Student: A phenylalanine on a strand near the target's N-terminus lies amid this site, touched by both CDR2 and CDR3 of a nanobody. The target is a plasmid stabilization protein from the Parcubacteria group.

Target: MRIFFDNKFIKDFKKLPRETHEDTDRLLALVKEDPFHSLLHTKKLGGPLAGLYSFRVKEYRVLFRIEKPDTVFLIEIGNRKDIYKK

Starting nanobody: QVQLQESGGGLVQAGGSLRLSCATSTHISSFNAMAWFRQAPGKEREFVAVLSLTVSFTDYANSVKNRFTISRDNAKNTVYLQMNSLKPEDTAVYYCAAGDNLNNYLSLKFYDNWGQGTQVTVSS

Tutor: That residue is the target's Phe5. Numbering runs sequentially along each chain, with no antibody scheme. All structures and outcomes here are computed, and none is measured. Each step starts from the best design so far, the parent sequence.

Student: What comes of changing the binder's Phe57 to Ile and Tyr105 to Glu?

Tutor: A large predicted loss. In the parent sequence, Phe57 rests against the target's Ile3, Phe5 and Lys32, and Tyr105 against its Phe4. The variant has no reliable placement on the target. Losing aromatic surface may be why, but neither replacement can be singled out.

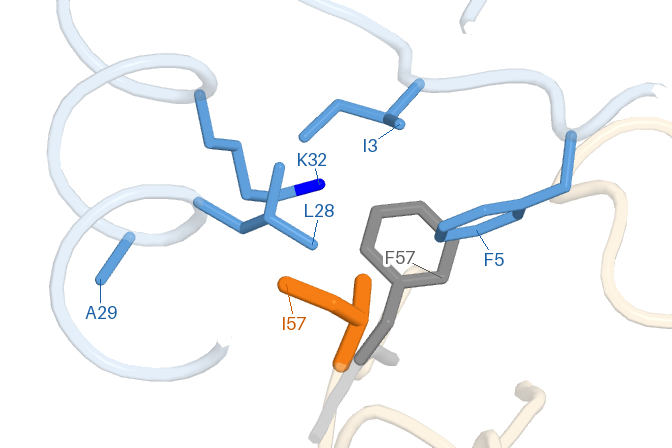
Phe57 to Ile, with the old side chain gray, the new one orange, and target residues Ile3, Phe5, Leu28 and Lys32 blue. These views use one predicted model apiece and draw its polar contacts as dashes; the discussion ignores those that don't recur across predictions.

Student: And Asn104 to Thr?

Tutor: This too gives a large predicted loss. Asn104 lies against the target's Phe4, and with threonine the binding mode becomes uncertain. That contact alone doesn't explain so large an effect.

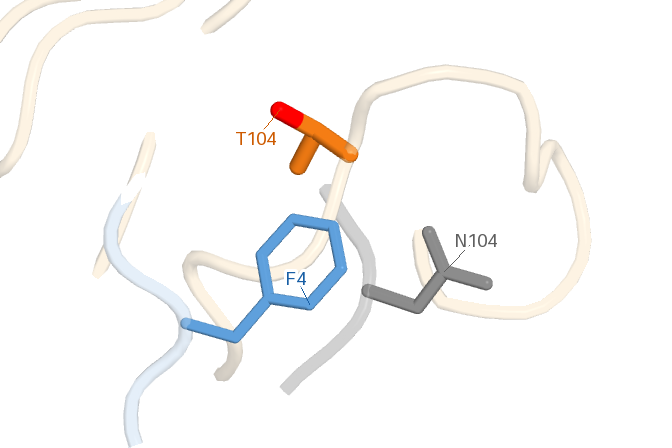
Asn104 to Thr, overlaid on the parent's pose beside target Phe4.

Student: What about Val55 to Ala with Asn101 to Ser?

Tutor: The predicted loss is large. Val55 sits among the target's Phe5, Phe13 and Leu28, while Asn101 hydrogen-bonds to its Asn7. Shorter side chains could weaken either contact, though the new complex is too uncertain to tell.

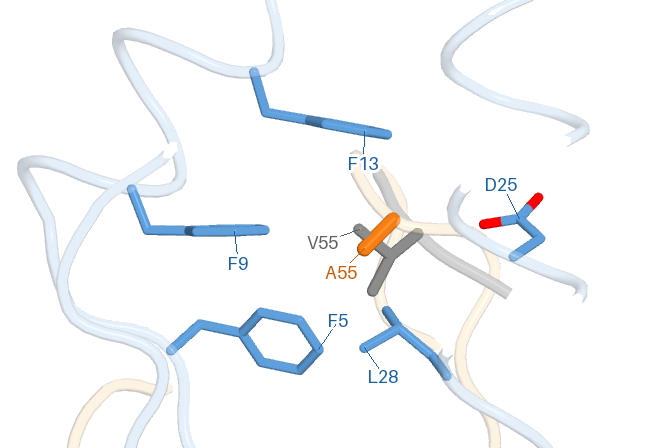
Val55 to Ala among target Phe5, Phe9, Phe13 and Leu28.

Student: How does Asn104 to Ser fare?

Tutor: It brings a large predicted loss, with no dependable pose. Neither small hydroxyl side chain stands in for asparagine beside the target's Phe4, so perhaps asparagine supports the shape of CDR3.

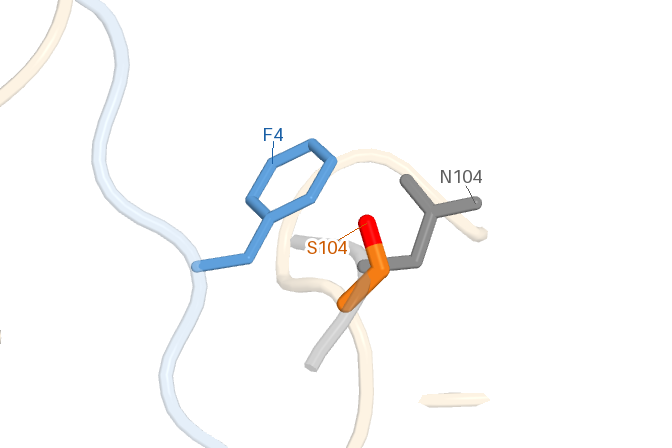
Asn104 to Ser, overlaid on the parent's pose next to target Phe4.

Student: What does Ser56 to Lys do?

Tutor: It yields a predicted gain and enters the parent sequence. Both residues touch the target's Asp25 and hydrogen-bond to it through the backbone. A positive charge near that acid may help, although no salt bridge appears. Elsewhere, the binder's Asn104 loses contact with target Phe4.

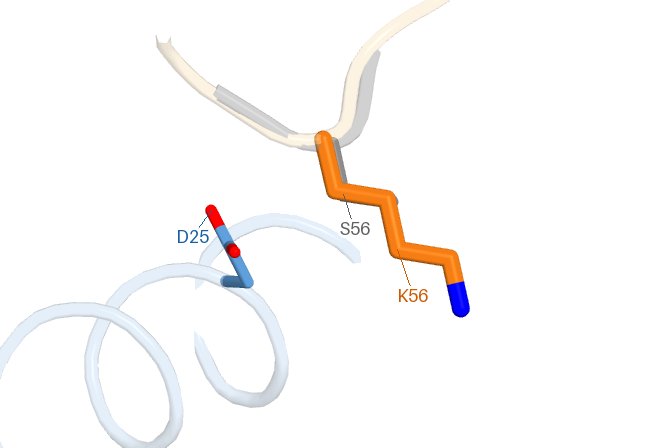
Ser56 to Lys beside target Asp25.

Student: And Val55 to Ala by itself?

Tutor: A large loss is predicted, and the binder cannot be placed with confidence. This replacement is therefore damaging even with Asn101 intact. Alanine probably leaves the hydrophobic hollow between the target's Phe5, Phe13 and Leu28 underfilled.

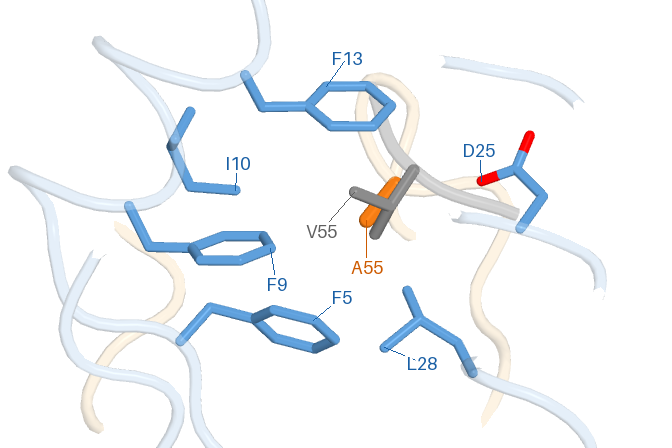
Val55 to Ala, overlaid on the parent's pose near target Phe5, Phe13 and Leu28.

Student: Suppose the step is Phe57 to Lys plus Leu102 to Phe.

Tutor: That is a large predicted loss, leaving no trustworthy pose. The binder's Leu102 normally pairs its backbone with target Phe5 and nestles against Phe5 and Ile10. A ring might fit badly there, or lysine might suit the target's nonpolar Ile3 and Phe5 poorly. This step doesn't separate the two.

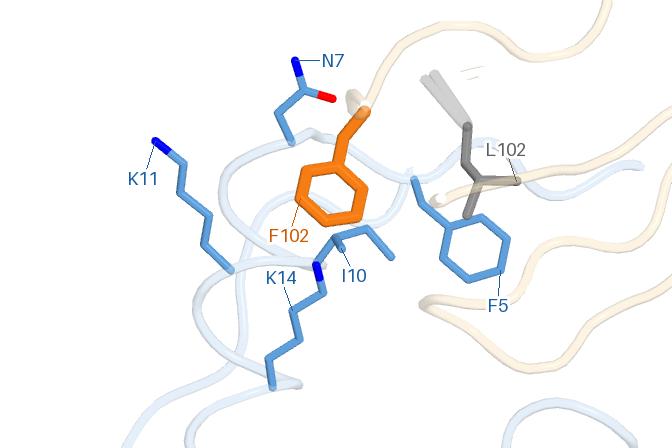
Leu102 to Phe, overlaid on the parent's pose near target Phe5, Asn7 and Ile10.

Student: What happens with Asn103 to Val?

Tutor: A predicted loss follows. The backbone hydrogen bond to target Phe5 survives, but the side chain trades contact with the target's Phe73 for Asp6. A nonpolar group is plausibly a poor neighbor for that acid. The binder's Thr54 settles closer to target Ile10, Phe13 and Lys14, without rescuing the design.

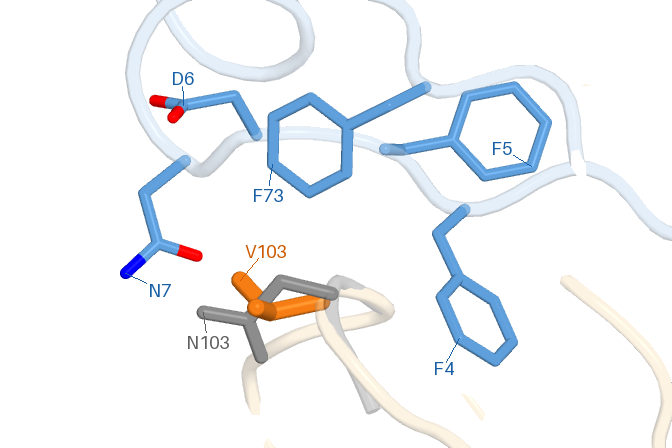
Asn103 to Val near target Phe5, Asp6 and Phe73.

Student: And Thr54 to Val?

Tutor: It produces a predicted gain, so Val54 joins Lys56 in the parent sequence. Before this step, Thr54 only grazes the target's helical residues Ile10, Phe13 and Lys14, whereas valine packs against them. Exchanging a hydroxyl for a methyl keeps the branched shape and likely suits this largely nonpolar surface. The binder's Asn104 also regains contact with target Phe4.

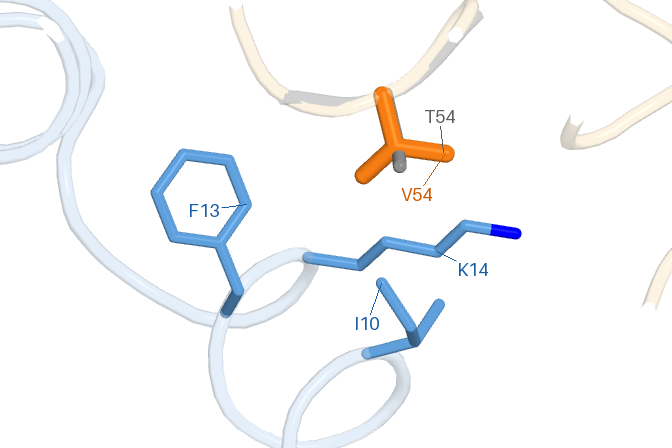
Thr54 to Val beside target Ile10, Phe13 and Lys14.

Student: How about Asn103 to Trp together with Tyr105 to Gln?

Tutor: The pair gives a large predicted loss. Trp103 keeps the contacts with target Phe5 and Phe73 and adds Asp6. Gln105 still touches target Phe4 and adds a hydrogen bond to the backbone of Ile3. These contacts don't explain the result, and they show that extra contacts need not mean improvement.

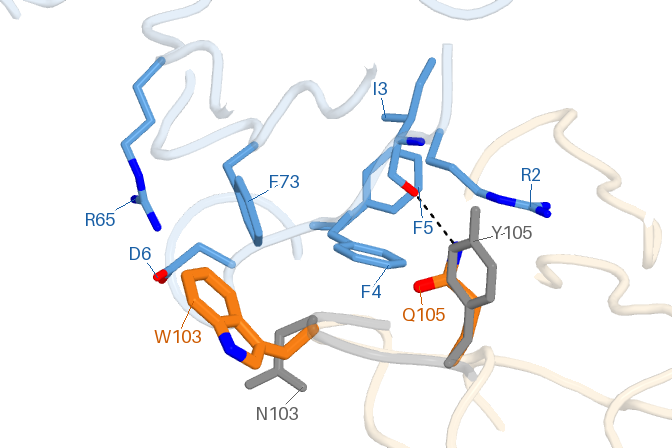
Asn103 to Trp and Tyr105 to Gln near target Ile3, Phe4, Phe5, Asp6 and Phe73.

Student: What of Val55 to Trp with Lys56 to Ser?

Tutor: Here the prediction is a large loss. Tryptophan keeps valine's partners and also reaches the target's Phe9, Ile10 and Asp25, but the binder's Val54 loses Ile10 and Lys14, which suggests crowding. Ser56 adds a hydrogen bond to target Asp25 yet undoes an earlier favorable replacement, so both may contribute.

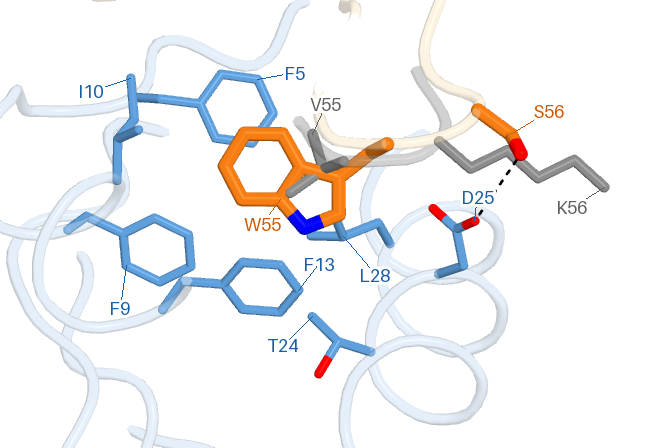
Val55 to Trp and Lys56 to Ser near target Phe5, Ile10, Phe13, Asp25 and Leu28.

Student: And Lys56 to Asn?

Tutor: A predicted loss. Asparagine makes the same backbone bond and packing with target Asp25, so the contacts don't account for it. Since lysine outdoes both neutral residues tried here, charge attraction is a reasonable inference.

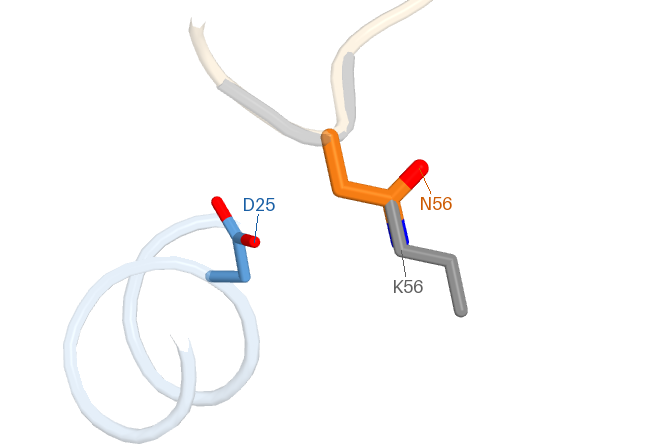
Lys56 to Asn beside target Asp25.

Student: What follows from Ser52 to Val and Asn103 to Arg?

Tutor: A predicted gain, and both pass into the parent sequence. Ser52 has no stable target contact, whereas valine reaches Phe5. Arg103 retains the backbone bond to target Phe5 and the packing against Phe73, and now lies along Asp6 in a salt bridge. It also approaches the target's Arg65, a possible repulsion. Either replacement, or both, could supply the benefit.

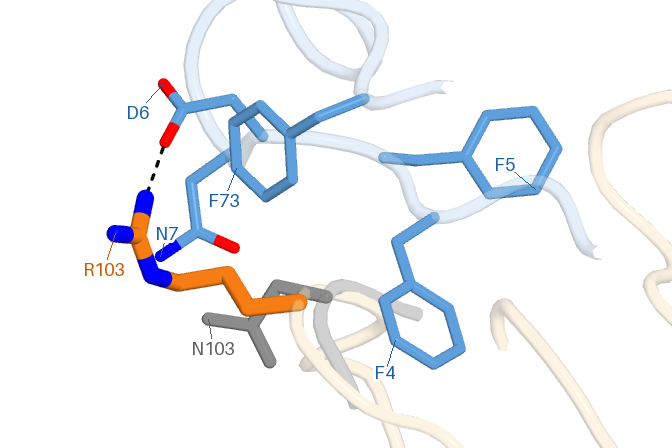
Asn103 to Arg near target Phe5, Asp6 and Phe73.

Student: What about Asp59 to Gly with Leu102 to Phe?

Tutor: Together they cause a large predicted loss. Glycine gives up the salt bridge to target Arg2. Phe102 still touches target Ile10, but leaves Phe5 and makes a backbone hydrogen bond to Asn7 instead. The binder's Arg103 loses its backbone bond to Phe5 and its packing against Asp6, and its Tyr60 loses a backbone bond to Arg2. With two regions disturbed, the blame can't be assigned.

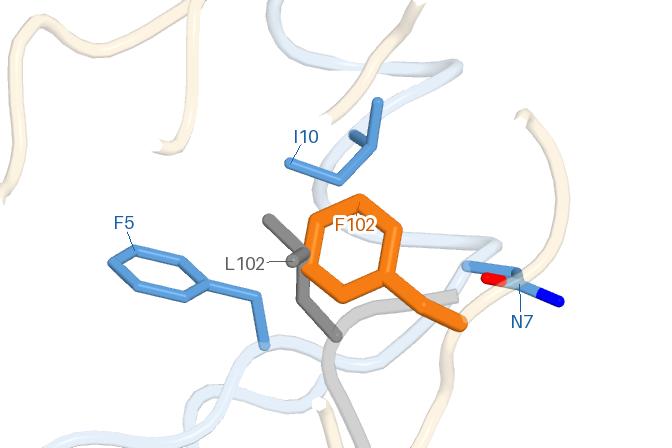
Leu102 to Phe near target Phe5, Asn7 and Ile10.

Student: And Leu102 to His?

Tutor: The result is a large predicted loss. Histidine preserves the backbone bond to target Phe5 and the contact with Ile10, but no longer packs against Phe5. A new salt bridge from binder Asp59 to target Lys32 doesn't compensate. Leucine's nonpolar fit seems to matter beyond the backbone pairing.

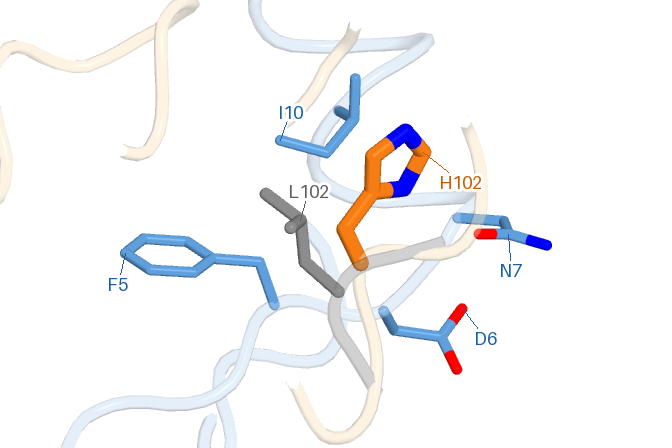
Leu102 to His near target Phe5, Asp6, Asn7 and Ile10.

Student: How does Asn32 to Phe, in CDR1, turn out?

Tutor: As a large predicted loss. A hydrogen bond to target Lys14 gives way to packing against Ile10. The binder's Arg103 loses its backbone bond to target Phe5, and its Asp59 stops packing against Arg2 while gaining a salt bridge to Lys32. The bulky ring may be shifting the neighboring loops.

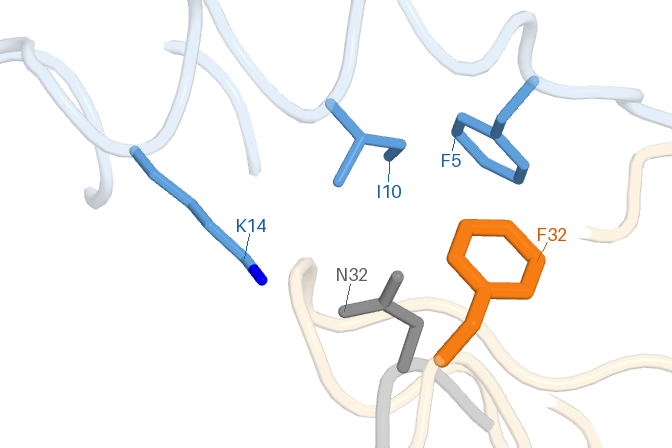
Asn32 to Phe near target Phe5, Ile10 and Lys14.

Student: Where does that leave the design?

Tutor: The best overall carries Ser52 to Val, Thr54 to Val, Ser56 to Lys and Asn103 to Arg. It shows a large predicted gain over the start, with a confidently modelled interface.

Final nanobody: QVQLQESGGGLVQAGGSLRLSCATSTHISSFNAMAWFRQAPGKEREFVAVLVLVVKFTDYANSVKNRFTISRDNAKNTVYLQMNSLKPEDTAVYYCAAGDNLRNYLSLKFYDNWGQGTQVTVSS

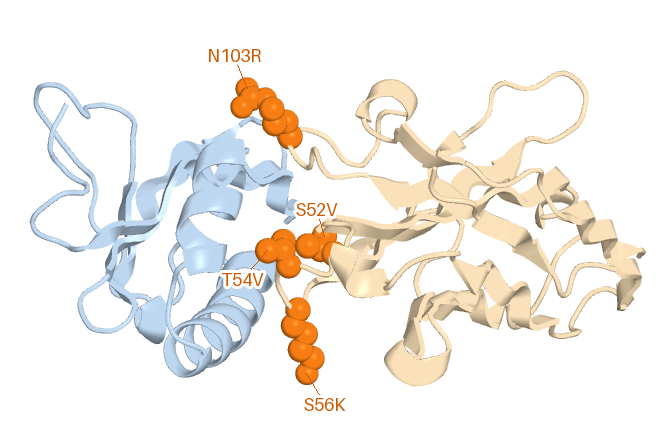
The whole final complex, with the target pale blue, the binder pale orange, and side chains that differ from the start as orange spheres.

Student: So what does this target want from a binder?

Tutor: The predictions favor closely fitted aliphatic side chains over the target's Phe5 and nearby helices: valine at binder positions 54 and 55, and leucine at 102. Val52 and Phe57 share that patch, though neither is tested alone. In CDR3, the backbones of 102 and 103 pair with target Phe5, while Asn104, Tyr105 and Leu106 cover Phe4.

Around this core, the favored design supplies complementary polar partners: Lys56 near target Asp25, Arg103 for Asp6, Asp59 for Arg2, and Asn32 for Lys14. Single replacements argue against alanine at 55, histidine at 102, valine at 103, serine or threonine at 104, phenylalanine at 32, and giving up the charge at 56. Larger rings at 55, 102 or 103, and removal of those at 57 or 105, are disfavored only as parts of paired replacements.